Target, the ribosomal silencing factor RsfS: MNIQAAATASKTSPDQNGEVKESSEMLLNCIIKSLSENKAEDITTIDLRGRTSIGDYMVVASGRSTRQVSSISQKLVDILKTELGRISKVEGKDAGDWVLIDTGDVIVHVFRPEVREFYQVEKMWTPMDQK

Starting design, an 84-residue minibinder: SLKGLSREERKALIKRRLNIGLKMYLYFLKLFGIEVSREELVEEVRENIDEVAEEFAERLPDIDIEEIKDAIREWLEEEAEKRQ

A model of the two together, with the target as the first chain:
């Protein structure tokens, strides 16, 4: 990981969460890189800024199996901790159908493809004629 | 096609979709500043089985709506046992 490697090595304190640290765009890029390197598919990013205060971006991605969904998710959690000092909240990891990873500024969903198609969570943030 | 699944496998699929759907809906409401409990949403499902089943049937057209309703009722019994 070359993005701000020097900053990553020296900055792990909670004070980083309330001050200028990695921008949400830098965090987003790290997340997308990790997902891509770990073979996540159909990675989609939704800009939440101005629509909610709970996060800046939502990322949705797919894994081909329950094991791959869990692996993609764990690798992301690990790299954000080791490279950026960021602790993530994780839900759904045990079942492997859907995992939510809340990194603060970016909300990540990793799905099995058929589960993703059933819920279509990205559509709730775009104007649609679908009810 | 879901027709390759047994009746019990279809039921299990419906229950998984209910569990995931509640978690996502709770998170969606939280994004808009609305705090509700999982138990409140389970109660909404119990009071609106027909409507919930119709939404599922639109997305799972290979499963008979009465099978969907049966799965929802069984899921509700399981949720009630978790609170015991």

The site on RsfS was largely hydrophobic, with Trp98, Leu100 and Phe111 on strands and Val115, Phe118, Tyr119, Met124 and Trp125 on helices, alongside the acidic Asp97 and Asp102. The binder laid helix 1 across it, while helix 3 and the following loop met target Phe118. All structures here were computed, and each mutation's effect on binding was predicted rather than measured. Every step mutated the best binder so far, called the parent.

Step 1 combined p.Arg17His and p.Lys23Asp in helix 1. Arg17 had touched target Val115, Phe118 and Tyr119, with a backbone hydrogen bond to the last, and Lys23 had rested on target Trp98. Predicted binding held steady versus the parent, which was kept. His17 lost only the Val115 contact and Asp23 just grazed Trp98, suggesting that neither positive charge was essential.

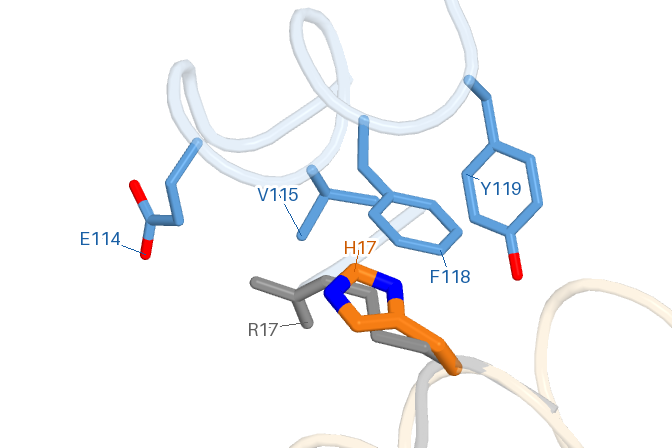
Binder p.Arg17His near target Val115, Phe118 and Tyr119, with the old side chain gray, the new one orange and target residues blue. Only one of the repeated predictions is pictured each time, with dashes for its possible hydrogen bonds; a bond that most other predictions lack is treated as absent in the text.

Step 2 paired p.Arg17Asn with p.Tyr27Trp. Arg17 had met the target's Phe118 helix, while Tyr27 had lain against target Leu100 and hydrogen-bonded to Asp102. Set against the parent, the variant was a weaker predicted binder. It could not be placed reliably, but losing the tyrosine hydroxyl or putting a short polar group at 17 could have been responsible.

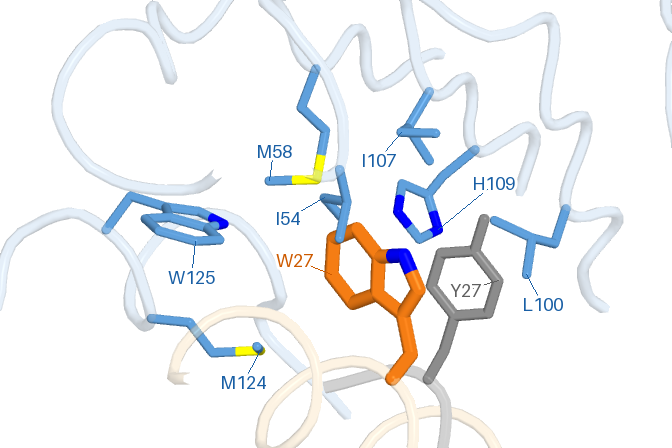
Binder p.Tyr27Trp with target Leu100, Ile107 and His109.

Step 3 tested p.Arg17Val and p.Met24Glu. Both old residues had touched target Tyr119, and Met24 also reached Trp98 and Phe111. This binder was predicted to bind far more weakly than the parent, with no dependable pose. Burying a carboxylate among aromatic rings was a likely cost, though valine may have contributed.

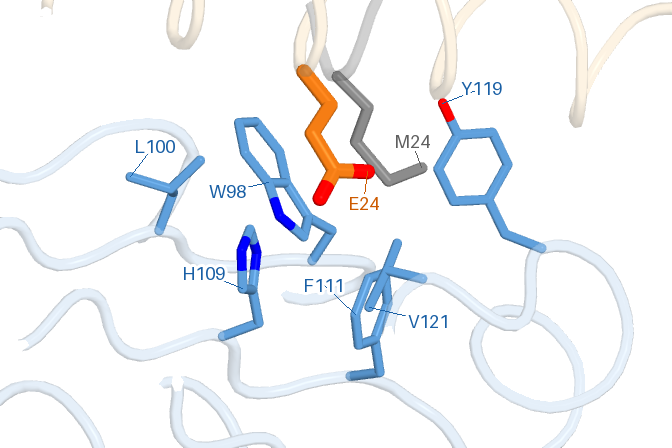
Binder p.Met24Glu among target Trp98, Phe111 and Tyr119.

Step 4 brought p.Leu31Phe and p.Leu60Met. Leu31 had contacted target Ile54 and Trp125, with a backbone hydrogen bond to Thr52, and the loop residue Leu60 had touched target Phe118. Modelled binding stayed level, so the parent remained. Phe31 traded Trp125 for target Ile107 and Met60 kept Phe118, apparently an even exchange of hydrophobic contacts.

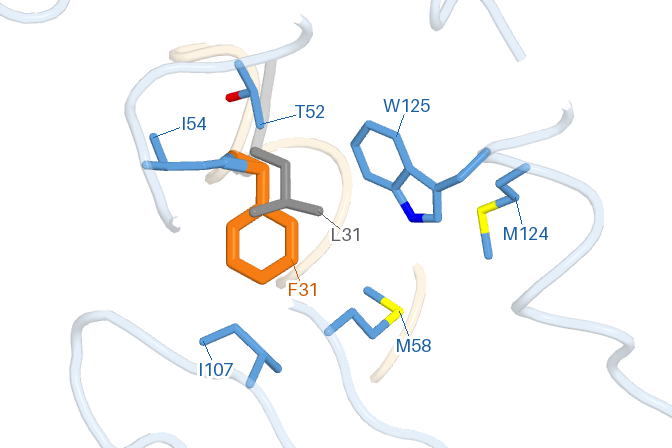
Binder p.Leu31Phe beside target Ile54, Ile107 and Trp125.

Step 5 made p.Arg16Lys and p.Leu18Lys in helix 1. Arg16 had formed a salt bridge with target Asp97, while Leu18 only brushed target Tyr119. The variant was an equivalent binder in the prediction and was not adopted. Lys16 lay against Asp97 and preserved the bridge, and Lys18 stayed peripheral, which probably explained the tolerance.

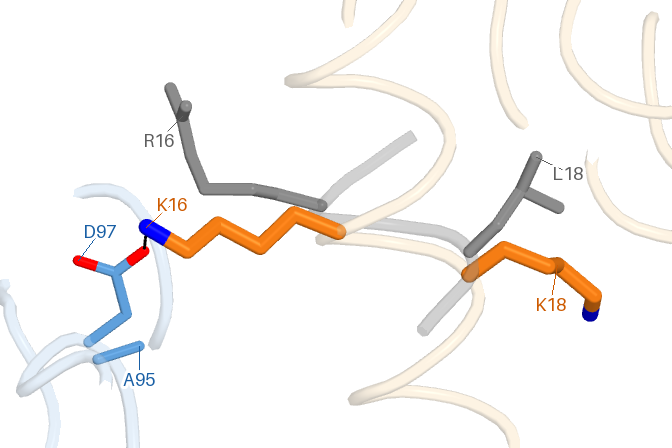
Binder p.Arg16Lys and p.Leu18Lys with target Ala95 and Asp97.

Step 6 introduced p.Ile20Val and p.Lys23Phe. Both old residues had leaned on target Trp98, and Ile20 also on Tyr119. This binder was expected to bind about as strongly as the parent, which stayed. Val20 kept only Tyr119, Phe23 met target Glu91 and Trp98, and binder Met24 lost target Phe111. Gains and losses may have cancelled.

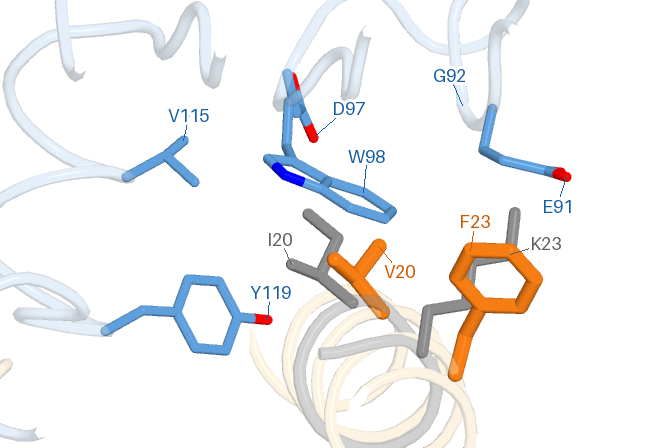
Binder p.Ile20Val and p.Lys23Phe near target Glu91, Trp98 and Tyr119.

Step 7 applied p.Arg16Glu and p.Arg17Ala to the arginines that had engaged target Asp97 and the Phe118 helix, respectively. Predicted binding deteriorated versus the parent, and no clear pose emerged. Glutamate would plausibly repel Asp97, and alanine offers little packing surface, but the two effects were not separated.

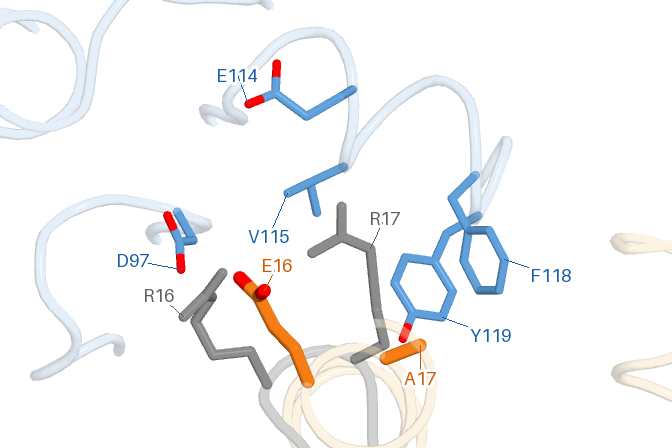
Binder p.Arg16Glu and p.Arg17Ala with target Asp97, Val115 and Phe118.

Step 8 joined p.Val42Ile in helix 2 to p.Arg59Glu in helix 3. Val42 had made no consistent target contact, whereas Arg59 had lain against target Phe118. The variant came out a weaker predicted binder than the parent, with uncertain placement. Location made Glu59 the likelier cause, since an aromatic face generally suits arginine better than a carboxylate.

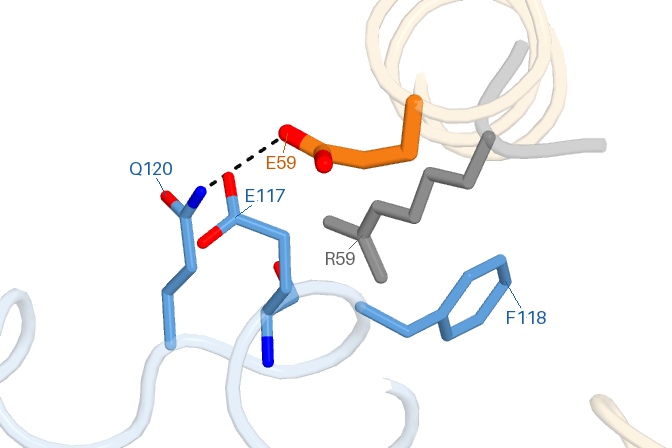
Binder p.Arg59Glu near target Glu117, Phe118 and Gln120.

Step 9 tried p.Arg17His with p.Phe56Arg, whose old side chains had met target Phe118 from helices 1 and 3. This binder was computed to bind more weakly than the parent and gave no trustworthy contacts. Because His17 had been tolerated in step 1, suspicion fell on replacing the Phe56 ring with a charge.

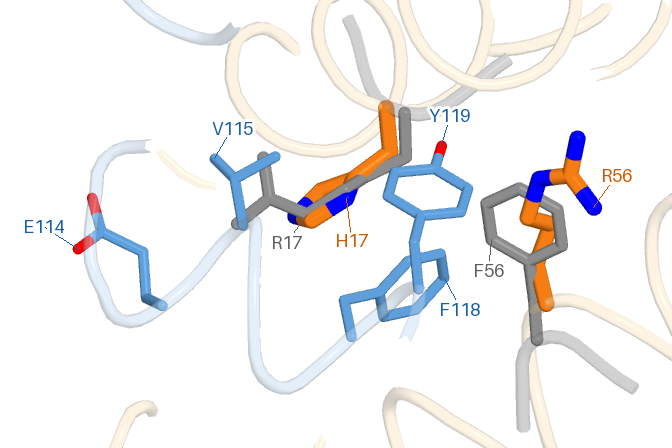
Binder p.Arg17His and p.Phe56Arg around target Phe118 and Tyr119.

Step 10 combined p.Arg17Phe and p.Phe28Pro. Arg17 had lain along target Val115, Phe118 and Tyr119, and Phe28 against target Met124. Modelled binding fell below the parent's, leaving the pose unresolved. Proline may have distorted helix 1 here, or the rigid ring at 17 may have fitted poorly.

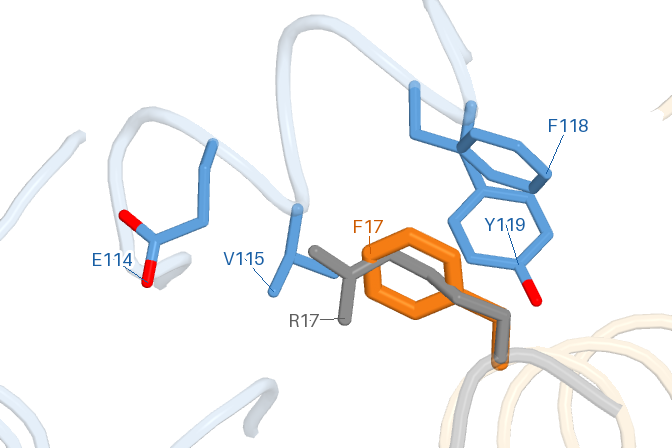
Binder p.Arg17Phe beside target Val115, Phe118 and Tyr119.

Step 11 made p.Phe56Ile and p.Arg59Glu, changing both helix 3 contacts with target Phe118. Compared with the parent, the variant was a weaker binder by prediction, again without a firm pose. Glu59 had now appeared in two such designs, although losing the ring at 56 could also have mattered.

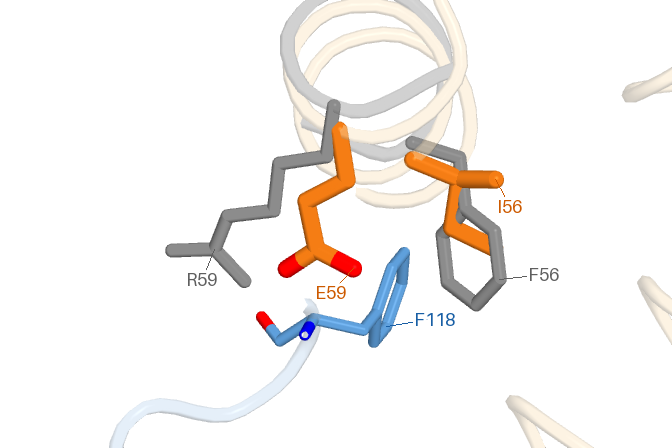
Binder p.Phe56Ile and p.Arg59Glu, overlaid on the parent's pose, with target Phe118.

Step 12 changed the same two neighbours of target Phe118 through p.Phe56Trp and p.Arg59Trp. This binder was predicted to bind more weakly than the parent and could not be positioned with confidence. Aromatic character alone seemed insufficient, perhaps because two indoles crowded the space.

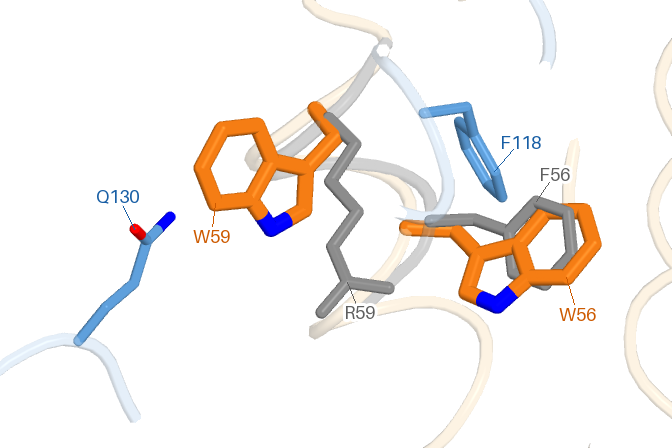
Binder p.Phe56Trp and p.Arg59Trp, overlaid on the parent's pose, with target Phe118.

Step 13 paired p.Gly21Leu with p.Phe28Met. Gly21 had made a backbone hydrogen bond to target Tyr119, and Phe28 had touched target Met124. Computed binding declined versus the parent, with no reliable geometry. Glycine lets a helix approach closely, so leucine might have obstructed Tyr119, though this step alone could not assign blame.

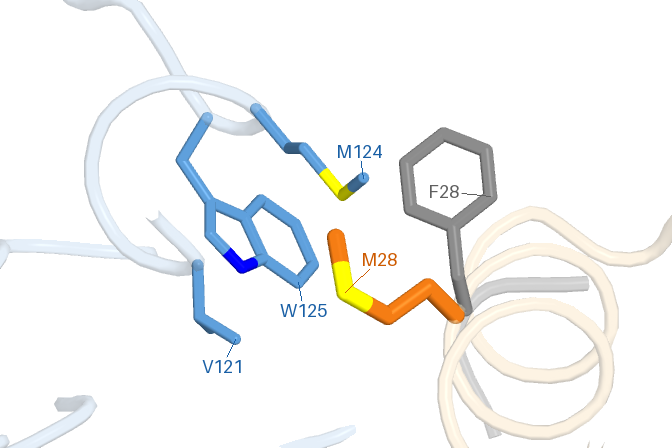
Binder p.Phe28Met near target Val121, Met124 and Trp125.

Step 14 paired p.Ile20Val with p.Phe28Met. Ile20 had contacted target Trp98 and Tyr119, and Phe28 target Met124. The variant was a stronger predicted binder than the parent and replaced it, carrying both mutations forward. Val20 retained both partners, Met28 reached target Met58 and Trp125, and binder Leu31 gained target Ile107. Flexible methionine may have settled into this patch better than a ring, although Val20 could have helped. The result also pointed to Leu21 as the problem in step 13.

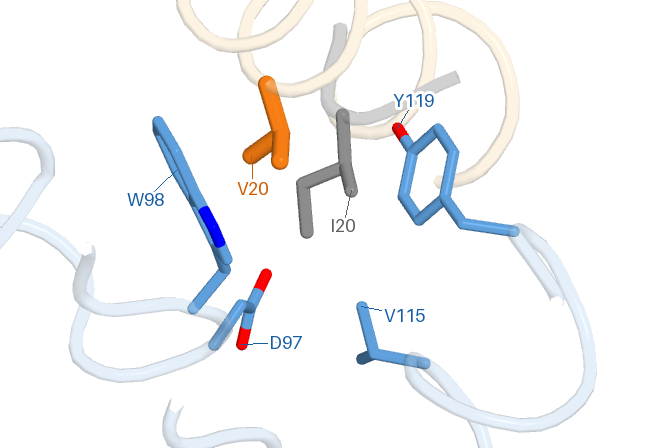
Binder p.Ile20Val beside target Trp98, Val115 and Tyr119.

Step 15 tested p.Phe32Ser and p.Arg59Tyr. Phe32, in helix 1, had rested on target Trp125, and Arg59 on target Phe118. This binder was expected to bind far more weakly than the parent, and its pose was undetermined. Serine probably gave up hydrophobic cover for Trp125, while tyrosine may have been another poor substitute for Arg59.

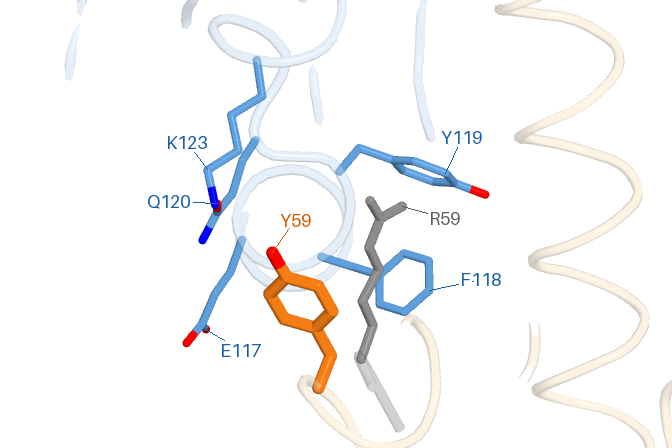
Binder p.Arg59Tyr with target Glu117, Phe118 and Gln120.

Step 16 combined the reversion p.Val20Ile with p.Tyr25Phe. Val20 had touched target Trp98 and Tyr119, while Tyr25 had no lasting target contact. Predicted binding was about unchanged, and the parent was retained. Ile20 met the same partners and Phe25 stayed out of the interface. Together with step 6, this suggested that valine and isoleucine were interchangeable at 20, indirectly favoring Met28 as the source of the earlier gain.

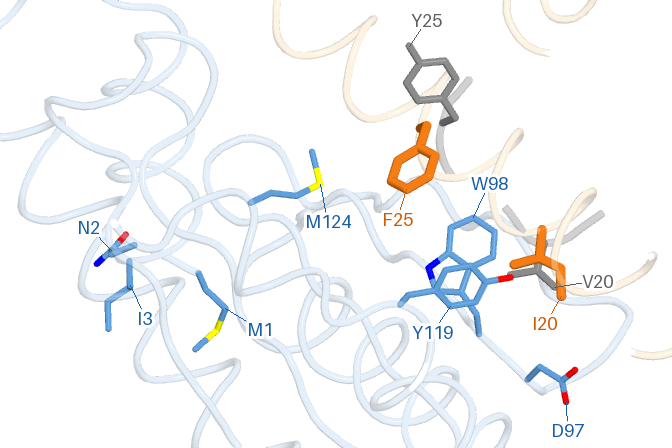
Binder p.Val20Ile and p.Tyr25Phe with target Trp98, Tyr119 and Met124.

Step 17 introduced p.Arg17Leu and p.Lys23Pro. In this parent, Arg17 had touched target Phe118 and Tyr119, and Lys23 target Trp98. The variant was a far stronger predicted binder and became the parent. Leu17 nestled against target Val115 and Phe118 and kept the backbone bond to Tyr119, while Pro23 stayed on Trp98. Binder Arg16 now pressed against target Asp97 and added a salt bridge to Glu114, despite nearing the like-charged Arg112, and binder Leu31 lost target Ile107. Leucine plausibly suited its nonpolar surroundings, and proline, usually a risk within a helix, may have offered its ring to Trp98 or adjusted the helix's path. Neither mutation was tested alone.

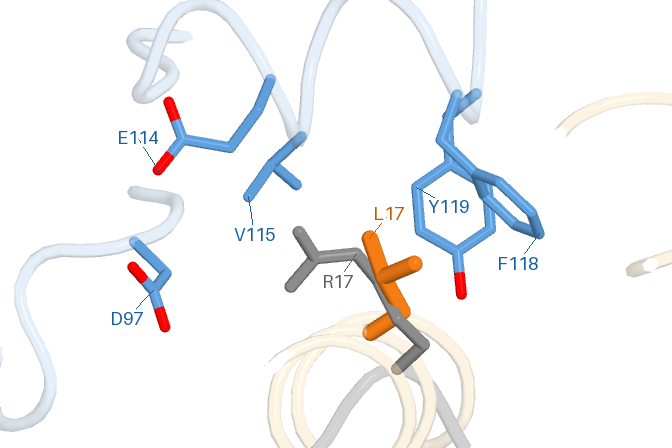
Binder p.Arg17Leu near target Glu114, Val115, Phe118 and Tyr119.

The best design overall carried p.Arg17Leu, p.Ile20Val, p.Lys23Pro and p.Phe28Met. It had a confidently modelled interface and was predicted to bind far better than the start.

Final sequence: SLKGLSREERKALIKRLLNVGLPMYLYMLKLFGIEVSREELVEEVRENIDEVAEEFAERLPDIDIEEIKDAIREWLEEEAEKRQ

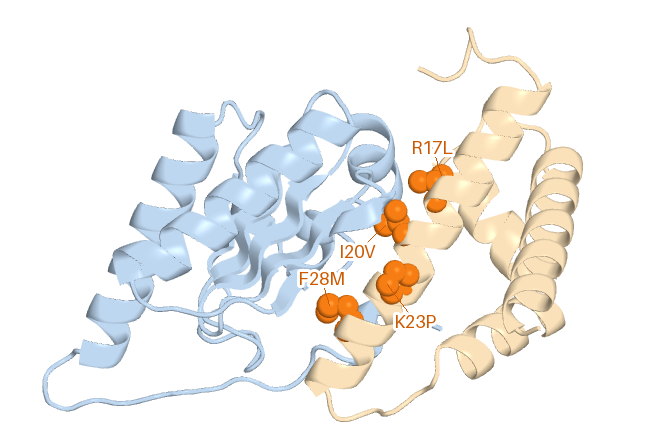
The final complex, with RsfS pale blue, the binder pale orange and side chains that differ from the start as orange spheres.

For this target, the predictions favored a mostly nonpolar helix 1 face: leucine at 17, valine or isoleucine at 20, glycine at 21 beside target Tyr119, and methionine at 24 among the target's aromatic rings. Methionine also appeared to suit 28, where it ended up against target Met124. Position 31 accepted leucine or phenylalanine, and 23 tolerated varied side chains, with proline in the best design. Polar anchoring came from a positive residue at 16 facing target Asp97 and Glu114, and from Tyr27 bonding to target Asp102. Binder Phe56, Arg59 and a leucine or methionine at 60 gathered around target Phe118.

The predictions disfavored designs with acids at 16, 24 or 59, bulk at 21, tryptophan at 27, proline at 28, serine at 32, or any tested replacement of Phe56 or Arg59. Each of those came with a second mutation, so the individual warnings remained inferences.